The target is an ABM domain-containing protein from Actinomycetota.

Target sequence: MAVIETHTFRLRAGADEEAFLQTDKLVQTAFIANQPGFVRRTTARGIDREWIVIVLWRSDADATAAAAVPHDSVAAFAGFTEAVATKRYTTLD

Starting nanobody, numbered sequentially along the chain: QVQLQESGGGLVQPGGSLRLSCAASGRTLKGHAMSWFRQAPGKEREFVAVAMWSLGKTFYADSVQGRFTVSRDDAKNTVYLQMNSLKPEDTAVYYCAILEGNYFETFKEYWGQGTQVTVSA

Computed backbone of the complex, before any changes:
């Protein structure tokens, strides 16, 4: 079953949004696009420094496997964020 | 475990240059990023640059783009911040940090003690 994974967070105080967005693009192009079972990833800006990243995976196992892979771009991305919450949902379609 | 030691801070006149070093002890691992941050008196700590160790990519804050350059010496496990065309607003304590972890599960941050940079006439 395909899964949707959500990551909600705020940018840390003093974070540079442009550098964060460049780092987010590297997560997409250098890491997650190459992970088995990856389908789609979207980053959206909320209010009050809140953000969401939404990832569609072909399976729960694929999402879990990707979460275990260390990568420079992911570490850099994490350095911009705080108050991270991750949730996973099974698709009905 | 990773330990960090910064050096190279000091007093410099506007328009001058300074090179900071951040020496990391321990081993280099996949999933590491190295960052420079600075904190001026009475202000929040702010991002300066991030360098991705394996990818060889570096991003800068807008305020320093074109003036600051990150480089590294893999043999010495050291990252440098070359600061050119320094301005009084660059006065701050500069910190290096190593970030490690994987996709949103576990993150560890290792910080140096900081090195003072003062840009004054």

All structures and outcomes here come from computational prediction, and none is measured experimentally.

The first round combines H32->A, L55->T, L99->K and Y103->F in the binder, and underperforms the starting design in silico, leaving that design as the reference. In CDR2, threonine gives up leucine's contacts with target H71, D72 and S73. In CDR3, K99 brings a positive charge near target R12, while F103 loses target F31 and I32 but reaches H7 and A67. Any of these could contribute.

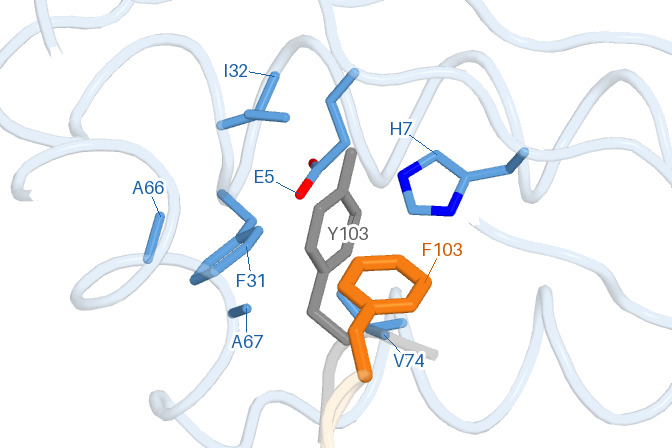
Binder Y103->F near target H7, F31, I32 and V74, with the old side chain gray, the new one orange and target residues blue. Dashes in these pictures mark polar contacts in a single prediction; only those that persist from model to model count as bonds in the text.

N102->M, in CDR3, also underperforms the reference. Asparagine donates a hydrogen bond to the backbone of target A67, whereas methionine only rests against target A68 and P70. The loss suggests that this stretch of backbone is better served by a polar partner.

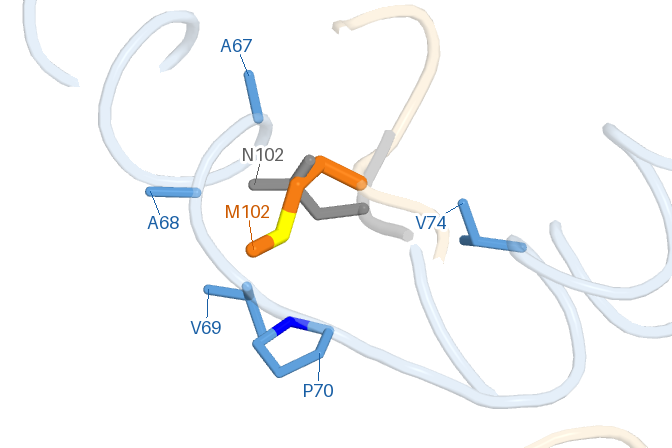
Binder N102->M beside target A67, A68 and P70.

Pairing V50->D with Y103->L underperforms by a wide margin. In the reference, binder V50 meets target A76 and F80, and binder Y103 meets target F31, I32 and V74. The variant cannot be placed reliably, but burying a carboxylate and removing an aromatic ring are both plausible costs at such hydrophobic sites.

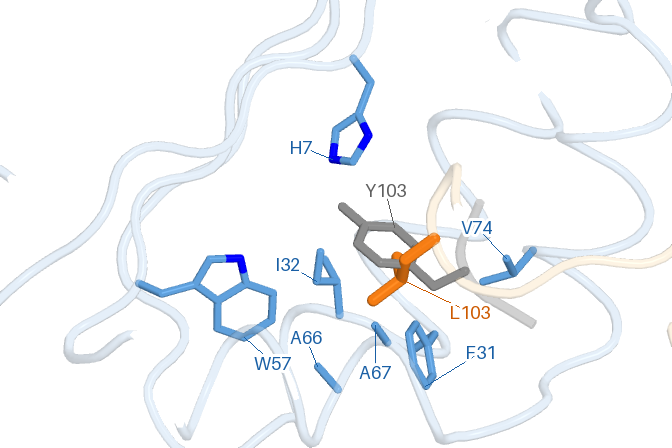
Binder Y103->L among target F31, I32 and V74.

L55->F alone underperforms severely in silico. The CDR2 leucine fits against target A30 and H71 through S73, with its backbone bonded to D72. Phenylalanine yields no dependable complex, perhaps because its rigid ring is too large for the site.

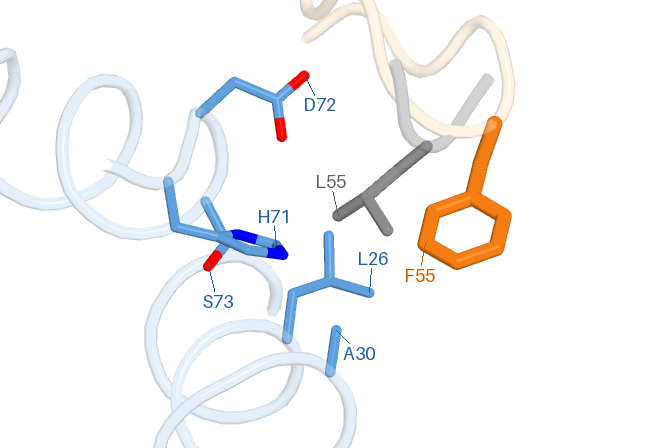
Binder L55->F near target A30, H71, D72 and S73.

With L55->R and G101->S, the design underperforms the reference. Arginine keeps none of leucine's contacts, although serine brings CDR3 against target V74 and A75, where glycine made only glancing contact nearby. The vacated leucine site is a likely cost, but the changes are not separated.

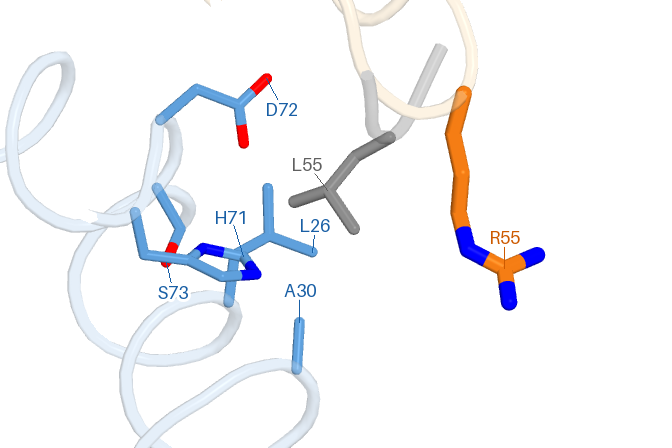
Binder L55->R near target L26, A30 and D72.

L55->F returns alongside G101->R, and the pair greatly underperforms. No reliable binding mode emerges to show where arginine would go in place of the glycine near target A75. Since F55 is already very damaging alone, this says little about R101.

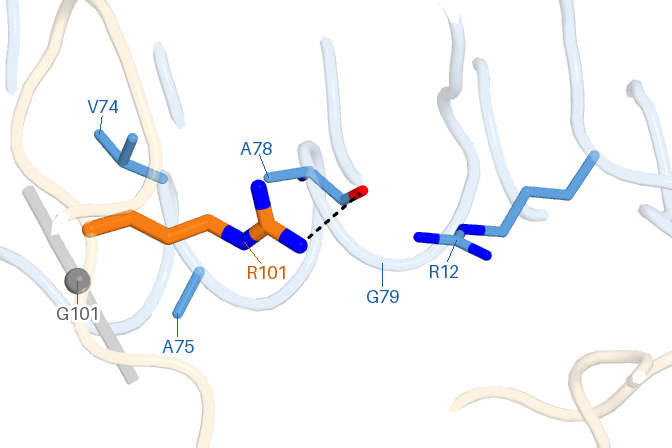
Binder G101->R near target R12, V74, A75 and A78.

In CDR2, W53->N underperforms in silico. The tryptophan bonds to target D72 through its backbone, which asparagine could also do, yet the variant's placement becomes uncertain. The contacts do not explain the loss.

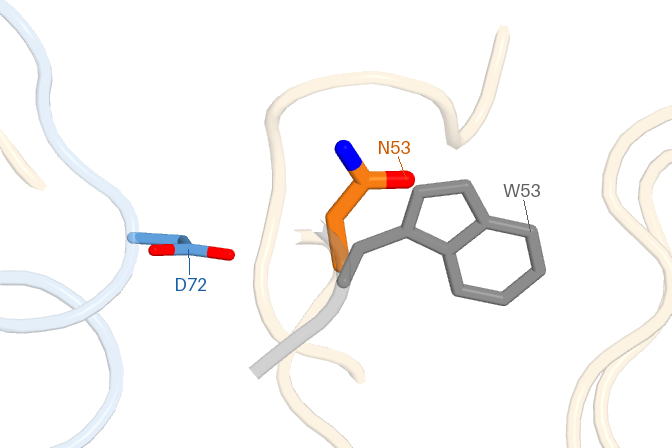
Binder W53->N beside target D72.

W53->H likewise underperforms the reference. Keeping a smaller aromatic ring does not secure a well-defined complex either. One possibility is that tryptophan's bulk supports the loop shape that presents the backbone to target D72.

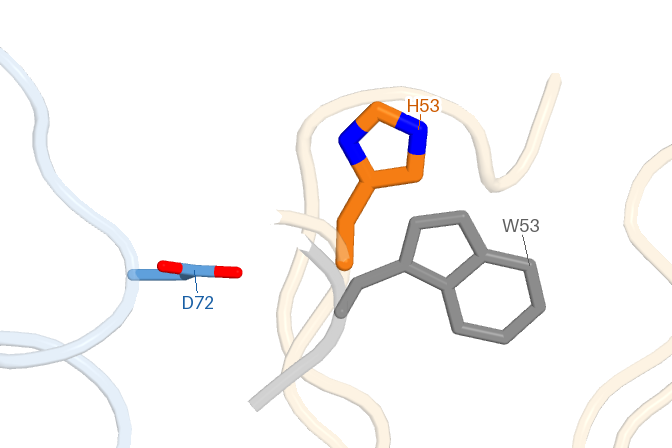
Binder W53->H beside target D72.

The change N102->D underperforms heavily. It replaces the amide bonded to target A67 with a carboxylate, and the complex is no longer predicted with confidence. Like methionine, aspartate cannot donate that hydrogen bond, and its charge may also repel the target's backbone carbonyls.

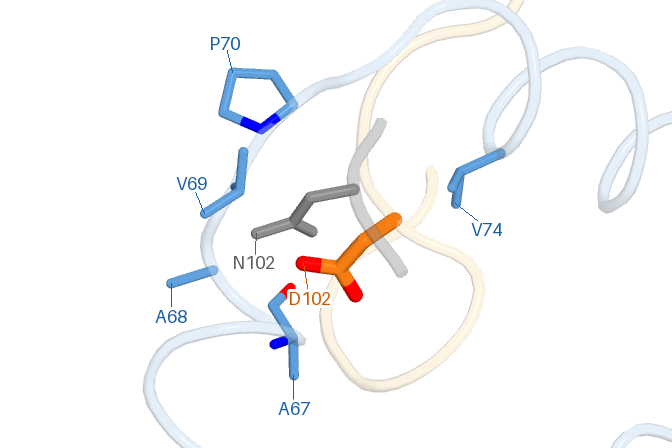
Binder N102->D beside target A67, A68 and V69.

Together, H32->N and N102->R outperform the reference in silico, and both are carried forward. In CDR1, asparagine only grazes target D72, as histidine did. Arginine trades the bond to target A67 for contact along A68 and V69. A long, positive hydrogen-bond donor may suit this helix end, although neither change is tested alone.

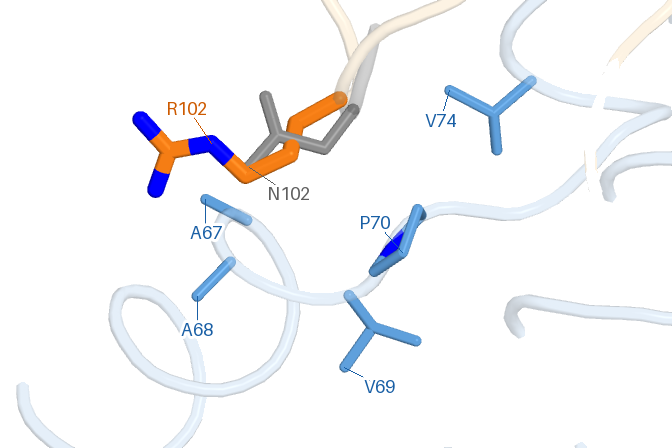
Binder N102->R beside target A67, A68 and V69.

The combination of S54->N, L99->I, R102->G and Y103->F performs on a par with the new reference and is not retained. Binder N54 preserves the backbone bond to target D72, and I99 adds target G79 to its contact with A75. Glycine abandons arginine's contacts, and phenylalanine lacks the hydrogen bond that Y103 now makes to target R41. Gains and losses may cancel.

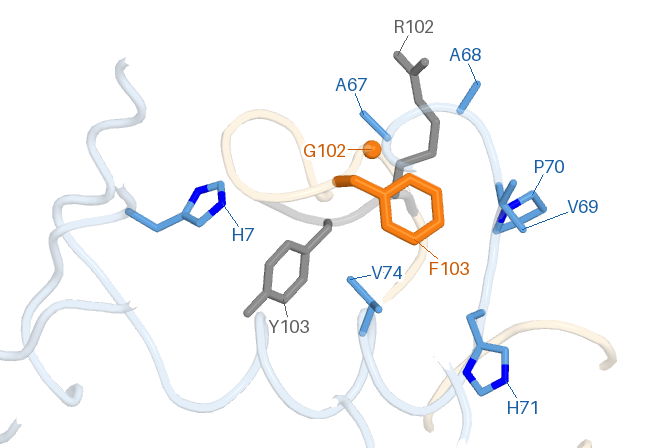
Binder Y103->F and R102->G near target A67, A68, V69 and V74.

K57->M, in CDR2, underperforms. Both side chains lie against target L26, so the contacts offer no explanation. Lysine may be useful because it combines a nonpolar stem with a water-compatible tip.

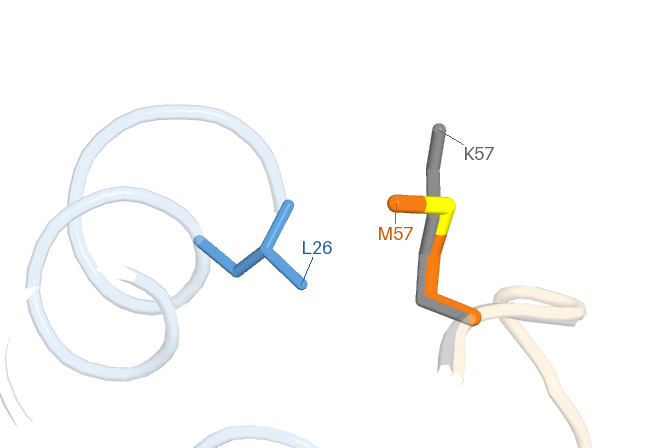
Binder K57->M beside target L26.

A design carrying S54->L and G101->D underperforms by a large margin. In the reference, binder S54 bonds through its backbone to target D72, and G101 skims target P70, H71, V74 and A75. The variant has no trustworthy placement, possibly because it puts a greasy side chain near an acid and an acid near a largely nonpolar surface.

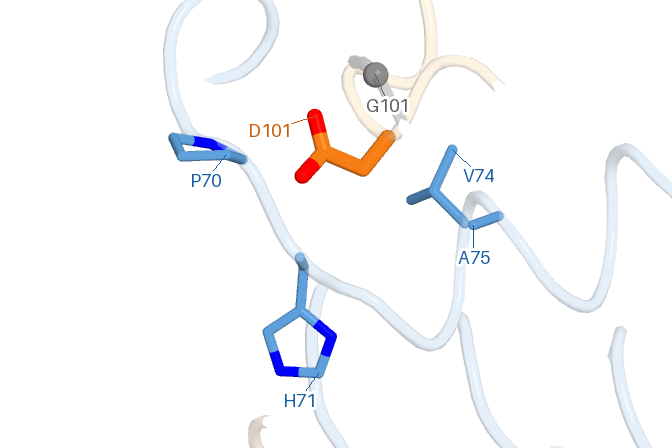
Binder G101->D near target P70, H71, V74 and A75.

L29->I, in CDR1, outperforms in silico and becomes part of the reference. Neither isomer holds a contact with the target, so the effect is probably indirect, through loop packing. Binder A33 now touches target D72, S54 gains a further hydrogen bond to it, and G101 pairs its backbone with that of target H71. Meanwhile, binder L55 releases target H71 and D72.

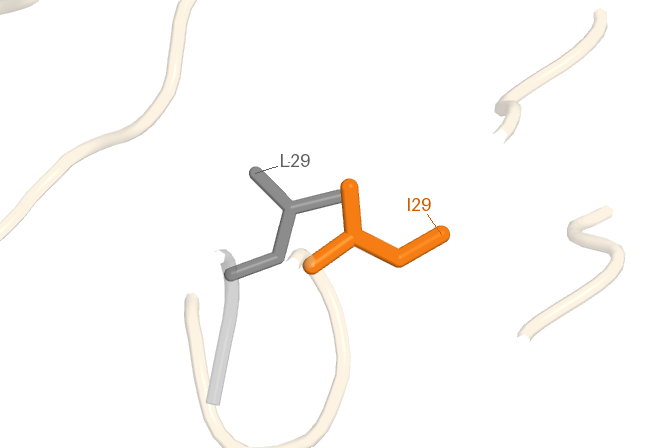
Binder L29->I, with no target residue close enough to be drawn.

Introducing G31->T, G101->A, F104->G and F107->T gives a design that underperforms. Binder position 31 remains marginal, and A101 loses the backbone bond to target H71. G104 exchanges the ring's contacts with target H7, F9, F77 and V84 for a backbone bond to T86. Binder T107 bonds to the backbone of target A78 and G79 but loses A75. No single change can be blamed.

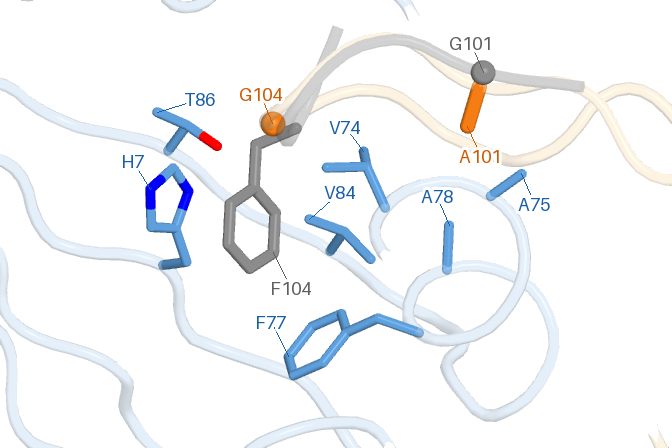
Binder F104->G and G101->A near target H7, A75, F77, V84 and T86.

The set W53->H, S54->R, L99->Y and G101->V strongly underperforms the reference. The backbone bonds to target D72 survive, while binder Y99 reaches target G79 and V101 meets target V74, A75 and A78. However, the nanobody shifts, and its V50 leaves target A76 and F80. Added bulk may displace it, and H53 is already unfavorable alone in an earlier background.

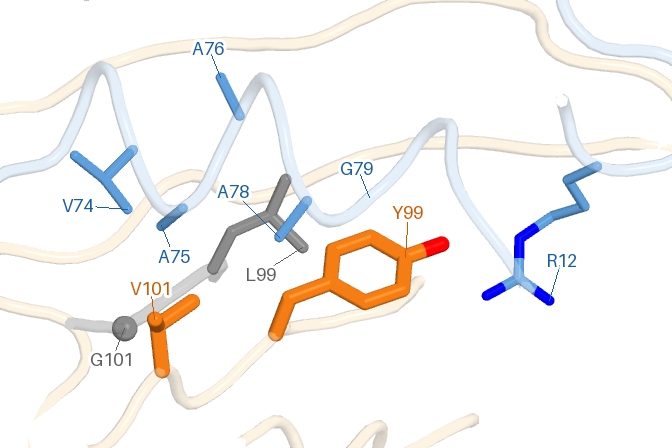
Binder G101->V and L99->Y near target V74, A75, A78 and G79.

When K57->M accompanies L99->F, the result underperforms in silico. Methionine again keeps its contact with target L26, while position 99 moves from target A75 to R12, A78 and G79. Because M57 was harmful by itself, the phenylalanine need not be responsible.

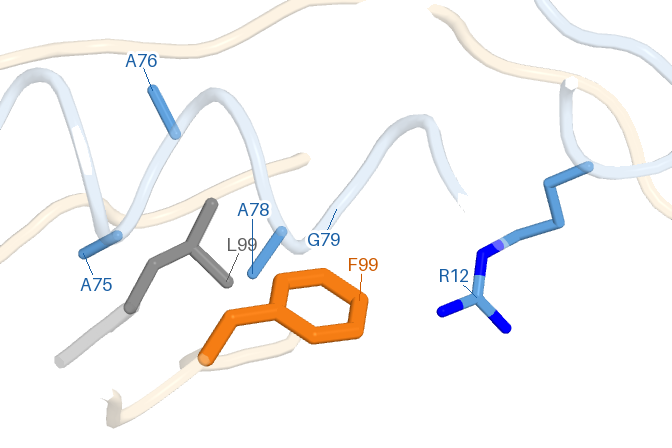
Binder L99->F near target R12, A75, A78 and G79.

G31->P, L99->F, G101->A and F104->G jointly outperform the reference and are all kept. Binder F99 again spans target R12, A78 and G79, where a ring could lie favorably against the arginine. A101 gives up the bond to target H71, and G104 swaps aromatic contacts for the backbone bond to target T86. P31 makes no lasting contact but may stiffen CDR1, as neighboring N32 now meets target H71 and D72. Since A101 and G104 also appeared in an underperforming design, their value cannot be judged apart from the accompanying changes.

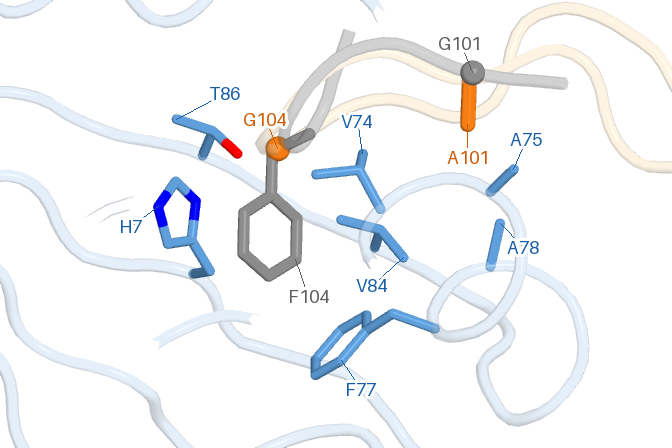
Binder F104->G and G101->A near target H7, V74, A78 and T86.

With I29->V, R102->G, G104->F and T106->P, the design underperforms in silico. Binder position 29 stays off the interface, and the restored F104 touches target H7 while keeping the T86 bond. Glycine forfeits the contacts of R102 with target A68, V69 and P70, including a hydrogen bond to the A68 backbone, and proline loses threonine's contact with target A78. These CDR3 losses plausibly outweigh the regained ring.

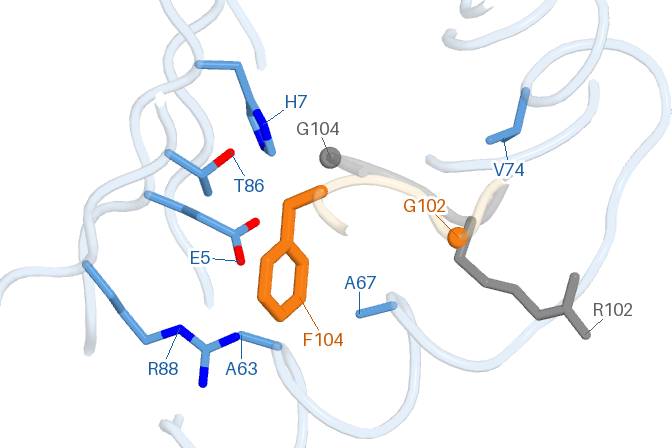
Binder G104->F and R102->G near target H7, A67 and T86.

The best design overall carries L29->I, G31->P, H32->N, L99->F, G101->A, N102->R and F104->G. It far outperforms the starting nanobody in silico, and its interface is predicted with confidence.

Final sequence: QVQLQESGGGLVQPGGSLRLSCAASGRTIKPNAMSWFRQAPGKEREFVAVAMWSLGKTFYADSVQGRFTVSRDDAKNTVYLQMNSLKPEDTAVYYCAIFEARYGETFKEYWGQGTQVTVSA

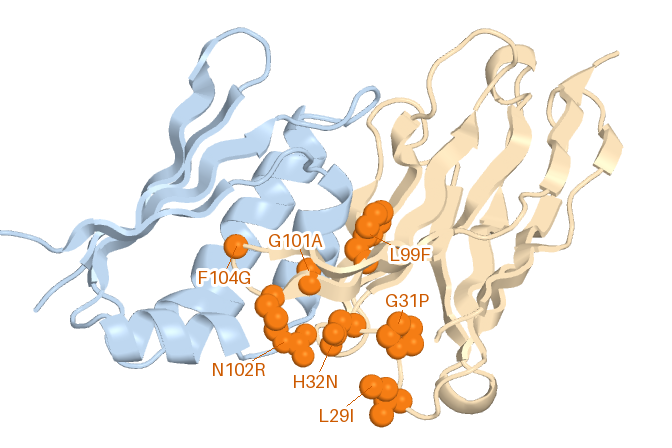
The final complex, with the target pale blue, the binder pale orange and side chains that differ from the start as orange spheres.

The predictions favor a binder that covers the target's nonpolar helical surface and supplies hydrogen bonds around it. Binder F47, V50, M52 and F59 together cover target A19, L26, A76 and F80, while target D72 is held by binder N32 and the backbone of positions 53 to 55. In CDR2, the preferred side chains are tryptophan at 53, leucine at 55 and lysine at 57. In CDR3, the favored arrangement places Y103 among target V27, F31, I32 and V74 with a bond to R41, and a hydrogen-bond donor such as arginine at 102 beside the backbone of target A68. Binder F99 and E109 offer target R12 a ring and a salt bridge. Several of these preferences rest on combined changes or on the modelled structure alone, whereas isoleucine at 29 helps by itself despite lying outside the interface.

The predictions disfavor aspartate at binder position 102 and, on the weaker evidence of combinations, at 50 and 101. They also argue against phenylalanine at 55, smaller residues at 53, methionine at 57 or 102 and, more tentatively, polar residues at 55 or anything larger than alanine at 101.